Side-chain replacements in a nanobody against a CDI immunity protein domain-containing protein

The starting design was a nanobody (VHH) of 121 residues, modelled across the strands and adjoining loops of its target, a CDI immunity protein domain-containing protein. The structures and binding outcomes described here were all computed, with no experimental affinity measurements behind them.

Target sequence: MTAQEMFESMGFKKDKFDYFGLDRFIYKKPIVYEEEYLYTFVVLFDKEQKITTVYHDEYSENYDLCYDEPPAVDMELLKAINQQCKELGWM

Starting nanobody sequence: QWQLVESGGGLVQAGGSLRLSCTASGFTLSRRANGWYRQTAGNEREWVALITTARITYYADSVKGRFTISRDNAKNTVYLQMNSLKPEDTAVYYCTAGRQLEIGDEKKLYWGQGTPVTVSS

The two are predicted to dock like this:
Amino acid sequence: MTAQEMFESMGFKKDKFDYFGLDRFIYKKPIVYEEEYLYTFVVLFDKEQKITTVYHDEYSENYDLCYDEPPAVDMELLKAINQQCKELGWM
Amino acid sequence: QWQLVESGGGLVQAGGSLRLSCTASGFTLSRRANGWYRQTAGNEREWVALITTARITYYADSVKGRFTISRDNAKNTVYLQMNSLKPEDTAVYYCTAGRQLEIGDEKKLYWGQGTPVTVSS
Repeated sequence: MTAQEMFESMGFKKDKFDYFGLDRFIYKKPIVYEEEYLYTFVVLFDKEQKITTVYHDEYSENYDLCYDEPPAVDMELLKAINQQCKELGWM
Repeated sequence: QWQLVESGGGLVQAGGSLRLSCTASGFTLSRRANGWYRQTAGNEREWVALITTARITYYADSVKGRFTISRDNAKNTVYLQMNSLKPEDTAVYYCTAGRQLEIGDEKKLYWGQGTPVTVSS
């Protein structure tokens, strides 16, 4: 199972993120609760720096602005991240 | 009212250093990606540096190793430390803020008024 298939099975969509010529891509998933958009869950792969970052983007006005905790990475997401790192040759 | 105010520009000799500051009011800078652009007369704006909400930094090739972007969340301020300045660094410098997914769309960014930097030979 490819990393992209793993991410897509969890509701993420792969997208380019190569603005300014930076060698990066993302998987993004909008988080909706009771039909209200809250934020986008983002997993970013930076091929130049060989790092992965996980973050929330696009907070809604109805969302608690004190949400400072980084996103949690459960075991299903961790497996997908590990698979992506293998495909990139980082591990 | 959401504002970005740059300061710290001026005249400096080649090889010198300057530190630019940009303070946000009306919004929390650390919840946005922050960046610096520069523009010379008659040219399009050029991206210089980016700092993410997680403080991951990126630089244009022309400034790597010489410029450093940083953010002080308590002061709601982003900085550009410019070392080993060259005459070709002469420009008006703009700070920006925006959502991380939108950093490639200049019309969706908040922009400061700009601070001029002149590097003499």

Residues were numbered sequentially along each chain, not by an antibody scheme. The nanobody's framework residues Tyr37 and Trp47 lay against target Phe20, and its CDR2 loop met the surface around target Asp46 and Ile51. CDR3 ran alongside target Tyr55, Asp57 and Glu58, while Arg31 of CDR1 formed a salt bridge with target Asp68. Every replacement was made in the nanobody, and each design was compared with the parent sequence, meaning the best design up to that point.

The first design carried G104W in CDR3, where Gly104 only grazed target Tyr19. Computed binding went down. The tryptophan did rest against Tyr19, so the added contact apparently failed to repay the cost of fitting a large ring into a flexible part of the loop.

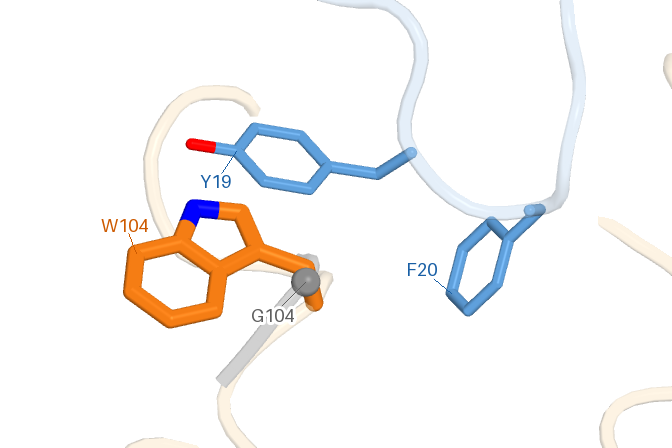
G104W beside target Tyr19 and Phe20, with the old side chain in gray, the new one in orange and target residues in blue. Throughout, dashed lines are the polar contacts of just the one model drawn; the text goes by what most predictions agree on, which may be fewer bonds.

G104I put a branched aliphatic side chain at the same glycine, on the edge of target Tyr19. The replacement was predicted to weaken binding, and the nanobody could not be placed reliably on the target. Isoleucine permits far fewer backbone conformations than glycine, which may have strained the loop.

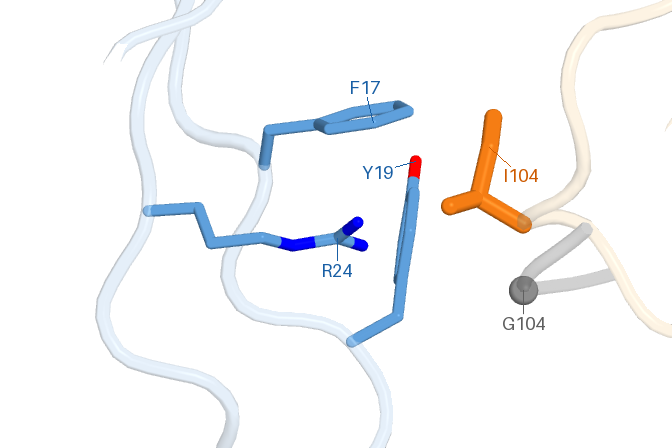
G104I laid onto the parent's pose, with target Phe17, Tyr19 and Arg24.

In CDR2, I56G removed the side chain that lay against target Ile51. Computed binding fell sharply, and no dependable arrangement of the complex emerged. The two isoleucines probably shielded each other from water, a benefit that glycine could not supply.

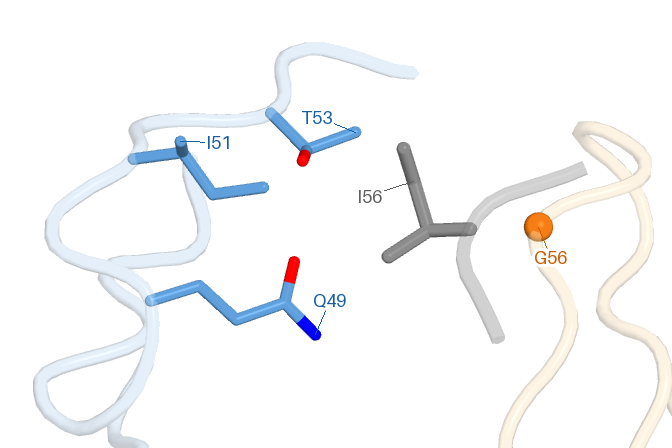
I56G with target Gln49, Ile51 and Thr53.

L50K introduced a positive charge at Leu50, a CDR2 residue in marginal contact with target Arg24. It was predicted to be severely damaging and left the binding geometry uncertain. Repulsion from Arg24, or the cost of partly burying a charge, could explain why so small a contact mattered so much.

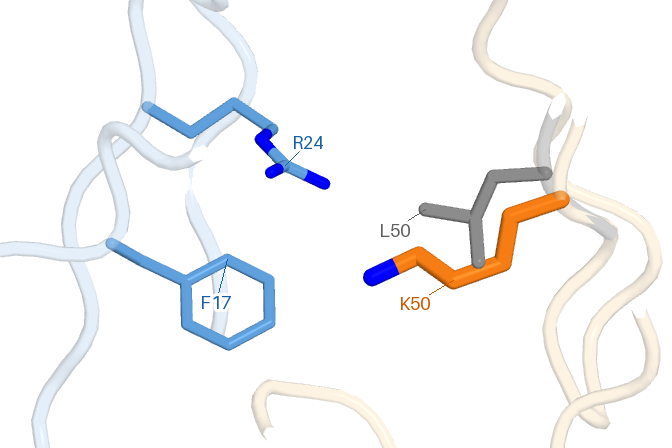
L50K with target Phe17 and Arg24.

Y58T shortened a CDR2 residue that lay against target Leu22, Arg24 and Asp46 and hydrogen-bonded to the aspartate. Computed binding went down steeply, with no well-defined complex. Threonine retained a hydroxyl group, but presumably had neither the reach to bond with Asp46 nor the broad face to cover its neighbours.

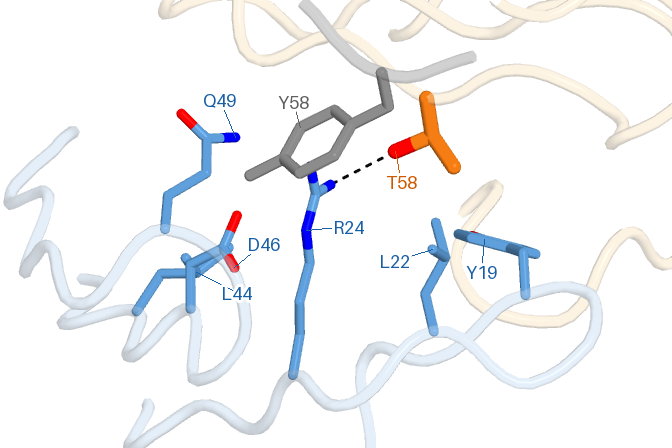
Y58T with nearby target residues, including Leu22, Arg24 and Asp46.

L101H altered a CDR3 leucine that nestled against target Thr40, Val42 and Asp57, with its backbone hydrogen-bonded to Asp57. The replacement was predicted to be damaging. Histidine kept that backbone bond and added hydrogen bonds to target Tyr19 and Asp57, while nanobody Arg31 gained one to the backbone of target Tyr67. The packing against Thr40 and Val42 disappeared, however, suggesting that this nonpolar fit was worth more than the new polar contacts.

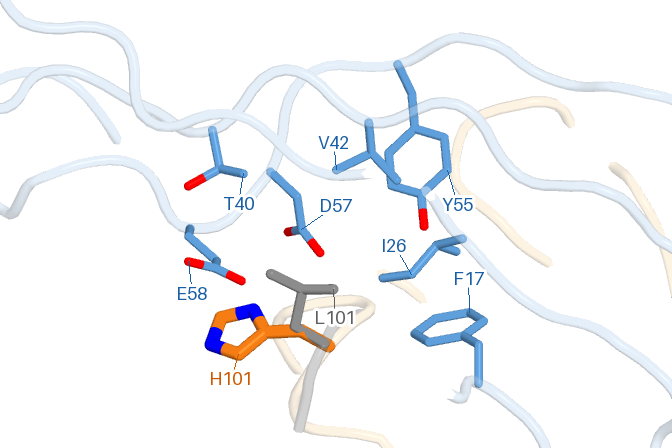
L101H among target residues including Thr40, Val42 and Asp57.

Q100K changed the preceding residue, which leaned on target Tyr55 and also bonded through its backbone to target Asp57. Computed binding went down. The nanobody shifted, the lysine lay against target Glu58 instead, and nanobody Arg99 lost its contact with Glu58 as Leu101 left target Thr40 and Val42. Attraction to the glutamate may have pulled CDR3 out of register.

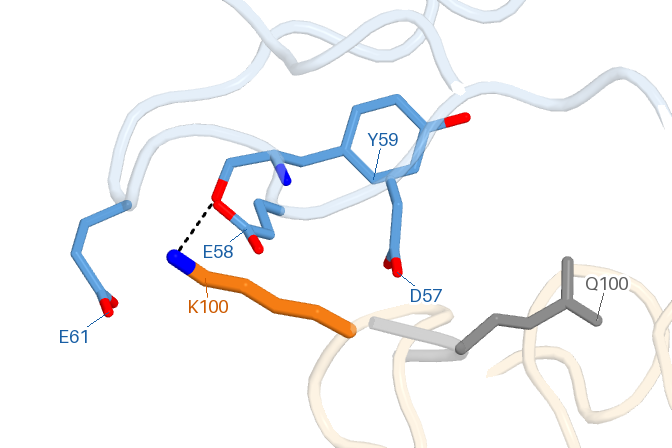
Q100K with the parent nanobody laid onto the new pose, near target Asp57, Glu58, Tyr59 and Glu61.

L101F placed an aromatic ring where the leucine had met target Thr40 and Val42. It was predicted to weaken binding greatly, and the nanobody's position was left unresolved. Hydrophobic character alone seemed insufficient here, perhaps because the rigid ring was too large or the wrong shape.

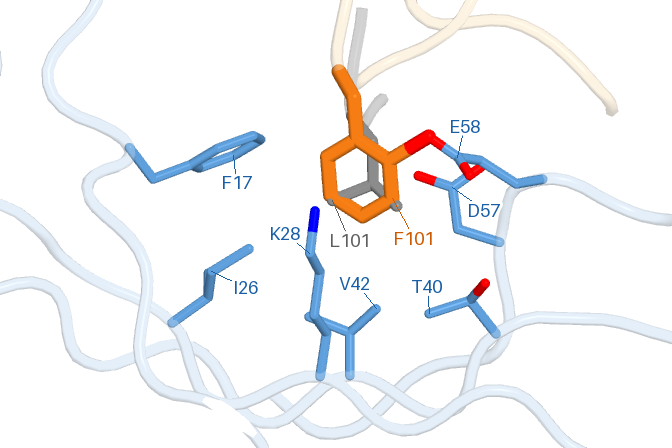
L101F among target residues including Phe17, Ile26, Thr40 and Val42.

L101E brought a carboxylate to the same site beside target Thr40, Val42 and Asp57. Computed binding declined, and the model gave no trustworthy contacts. A negative charge was probably ill suited to a partly nonpolar site bordered by target Asp57 and Glu58. The starting design remained the parent sequence.

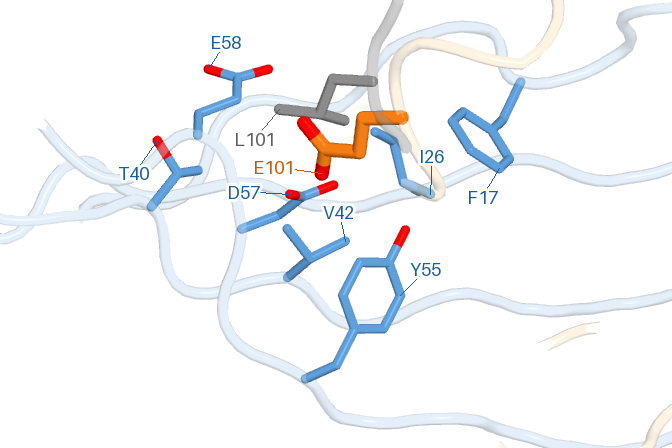
L101E among target residues including Thr40, Val42, Asp57 and Glu58.

R99Y exchanged the CDR3 arginine that rested on target Glu58 for a tyrosine. Computed binding went up markedly, and this design became the parent sequence. Tyr99 lay across target Asp57 and Glu58 and hydrogen-bonded to the backbone of target Tyr59, while nanobody Glu102 gained packing against Glu58. Although this patch was acidic, it appeared to be served better by a flat ring with a hydrogen bond than by a flexible positive side chain.

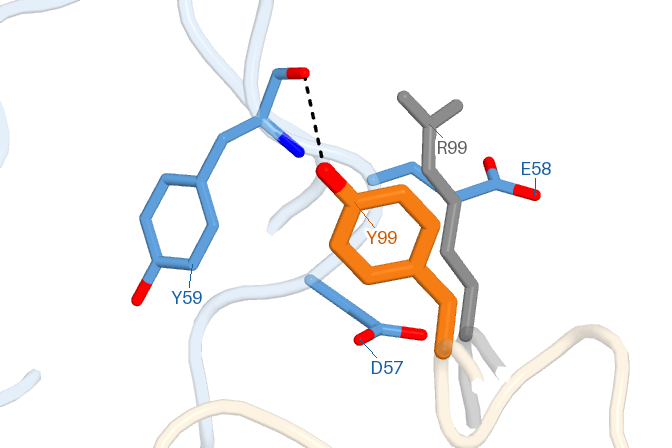
R99Y with target Asp57, Glu58 and Tyr59.

The next design combined L29F in CDR1 with E102H in CDR3. Leu29 had no persistent contact with the target, whereas Glu102 sat against the like-charged target Glu58. The pair was predicted to be advantageous, and both were carried forward. His102 kept the packing and hydrogen-bonded to Glu58, while Phe29 still made no lasting contact. In CDR1, Thr28 gained a bond to the backbone of target Asp64, and Arg31 left target Leu65 while gaining contacts with target Tyr59 and the Tyr63 backbone. Relief of charge repulsion was a plausible cause, but Phe29 might also have reshaped CDR1, and neither replacement was tested alone.

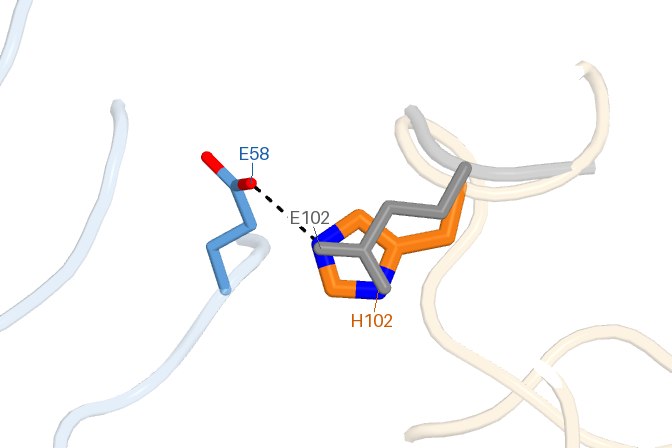
E102H beside target Glu58.

R31K replaced an arginine that by then touched target Tyr59, formed a salt bridge with Asp64 and bonded to the backbones of Tyr63 and Asp64. It was predicted to strengthen binding and joined the parent sequence. Lysine preserved the packing against Tyr59 and Asp64 and the Asp64 backbone bond, but now reached the backbone of target Tyr67 and paired with target Asp68. Its compact charged tip may have fitted among these oxygen atoms better than the broad guanidinium group.

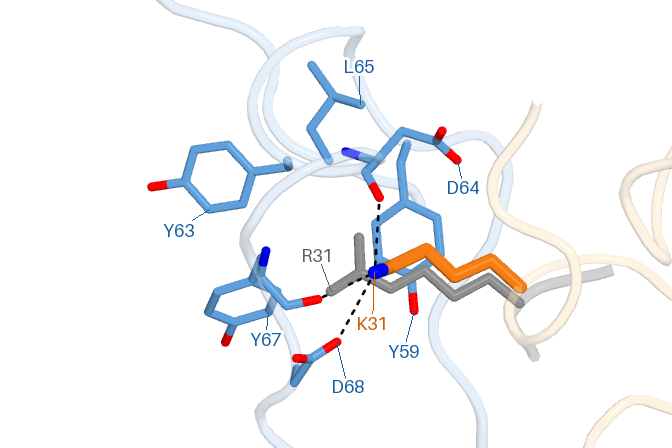
R31K among target residues including Tyr59, Asp64, Tyr67 and Asp68.

On this parent, G104L added a leucine where the glycine still only brushed target Tyr19. Computed binding dropped substantially. Leu104 settled against Tyr19, but its neighbour Ile103 lost contact with target Phe17. Nanobody Lys31 also gave up its bonds to target Tyr67 and Asp68 for the backbones of Tyr63 and Cys66. As with tryptophan and isoleucine, a bulky residue here probably disturbed a loop shape that glycine allowed.

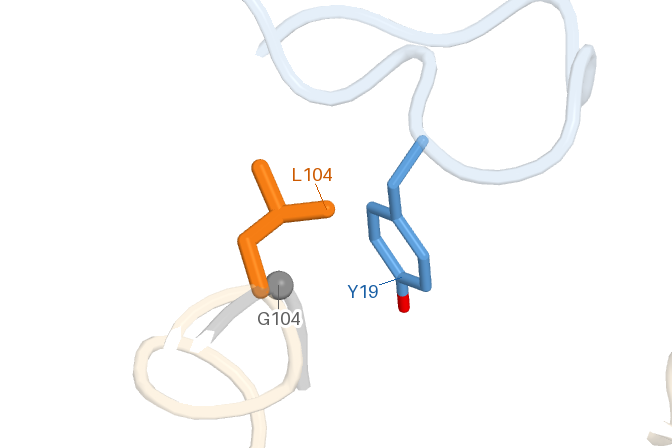
G104L beside target Tyr19.

K31Y substituted an aromatic ring for the lysine that engaged target Tyr59, Asp64, Tyr67 and Asp68. The replacement was predicted to be damaging. Tyrosine retained only the contact with Tyr59, and nanobody Thr28 lost a hydrogen bond to Asp64. A neutral ring apparently could not stand in for a positive charge among these carboxylates and backbone carbonyls.

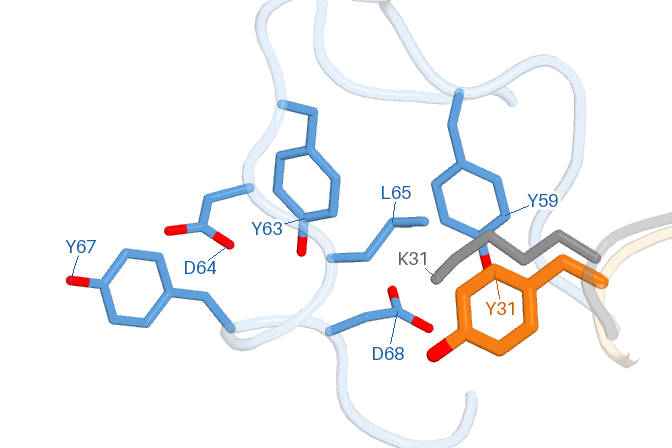
K31Y among target residues including Tyr59, Asp64, Tyr67 and Asp68.

R32E reversed the charge of a CDR1 arginine that formed a salt bridge with target Asp64. It was predicted to weaken binding severely. Glu32 found no stable partner, the nanobody moved, and its Thr28 and Lys31 lost their hydrogen bonds to Asp64. Repulsion from that aspartate likely displaced CDR1, and a new contact between nanobody Leu50 and target Phe20 did not compensate.

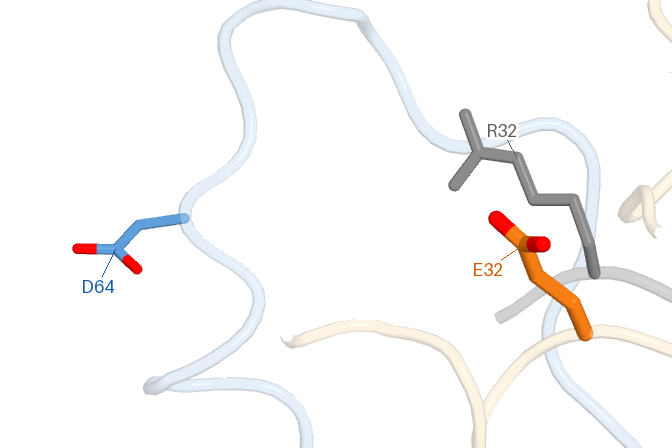
R32E beside target Asp64.

Y99N put a small amide in place of the tyrosine, which in this parent spanned target Asp57, Glu58 and Tyr59 and hydrogen-bonded to Asp64 and the Tyr59 backbone. Computed binding went down by a wide margin. Asparagine touched only Asp57. Nanobody Thr28 and Lys31 lost their hydrogen bonds to Asp64, although they gained packing against target Leu65 and Asp68, respectively. The tyrosine therefore seemed both to cover the target surface and to help position CDR1.

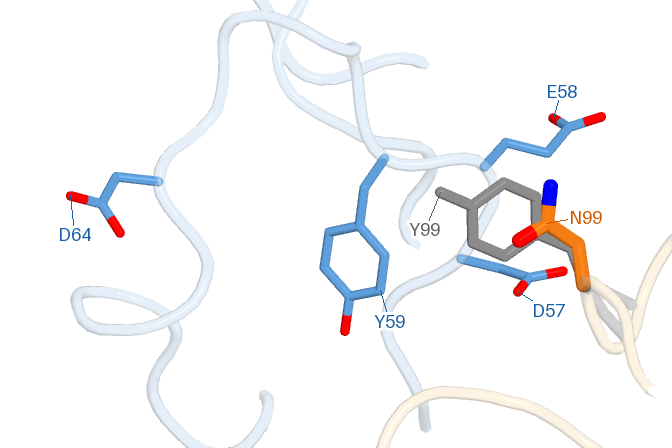
Y99N with target Asp57, Glu58, Tyr59 and Asp64.

Y58A and Y99R were made together, removing the ring that met target Leu22, Arg24 and Asp46 and restoring arginine where the other tyrosine covered target Asp57 through Tyr59. The combination was predicted to be highly damaging, and no reliable placement was obtained. Their shares could not be separated, but the earlier results for Y58T and R99Y suggested that both contributed.

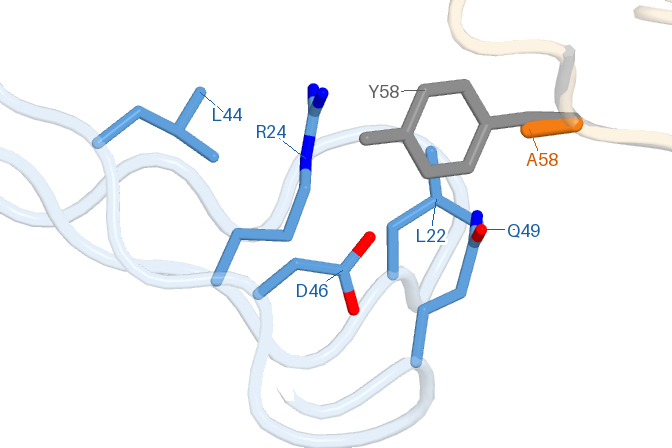
Y58A laid onto the parent's pose, near target residues including Leu22, Arg24 and Asp46.

K31R was paired with G104S, changing the lysine that bridged to target Asp68 and the glycine at the fringe of target Tyr19. Computed binding went down. Arg31 paired with target Asp64 instead, touched Tyr59 and bonded to the backbones of Tyr63, Asp64 and Cys66. Ser104 met Tyr19, and nanobody Ile103 again lost target Phe17. Arginine had already fared worse than lysine at position 31, so the effect of serine itself remained uncertain.

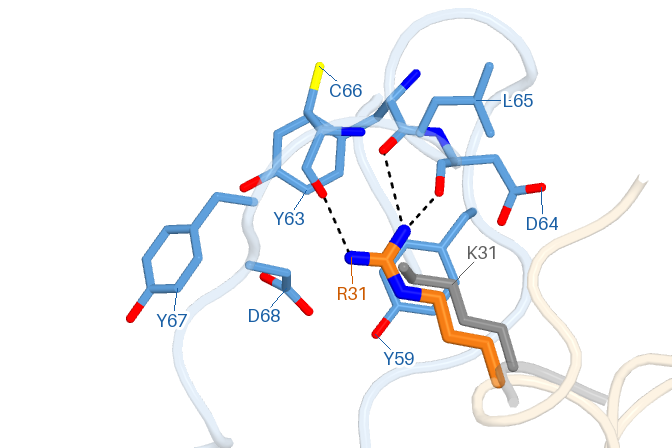
K31R among target residues including Tyr59, Tyr63, Asp64, Cys66 and Asp68.

The best design overall carried L29F, R31K, R99Y and E102H. It was predicted to bind far better than the starting design, and its interface was modelled with confidence.

Final nanobody sequence: QWQLVESGGGLVQAGGSLRLSCTASGFTFSKRANGWYRQTAGNEREWVALITTARITYYADSVKGRFTISRDNAKNTVYLQMNSLKPEDTAVYYCTAGYQLHIGDEKKLYWGQGTPVTVSS

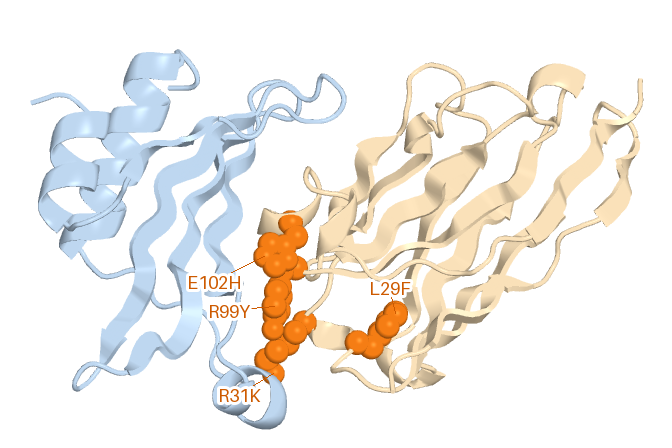
The whole final complex, with the target in pale blue, the nanobody in pale orange and the side chains that differ from the start as orange spheres.

Taken together, the predictions favored a binder that met the target's acidic stretch from Asp57 to Asp68 with both ring packing and well-placed charge. In CDR3 they favored tyrosine at position 99, the source of the largest single gain, along with Gln100 and Leu101, whose backbones bonded to target Asp57. Leucine suited target Thr40 and Val42 better than histidine, phenylalanine or glutamate did. His102 beside target Glu58 was favored in combination with Phe29, and glycine was preferred at position 104, next to the contact between Ile103 and target Phe17. In CDR1, the preferred residues were the positive Lys31 and Arg32, facing target Asp68 and Asp64.

Elsewhere, the predictions favored keeping the nonpolar Leu50 and Ile56 and the hydrogen-bonding ring of Tyr58 in CDR2. Framework Trp47 on target Phe20 and Leu22, and Lys64 paired with target Glu48, also belonged to the modelled interface but were never varied. The changes to avoid were shrinking positions 56, 58 or 99, adding bulk at 104, removing the positive charge at 31, and placing an acid at 32 or 101. Lysine at 50 or 100 also lowered computed binding, so even on this acidic target, positive charge was favored only at particular positions.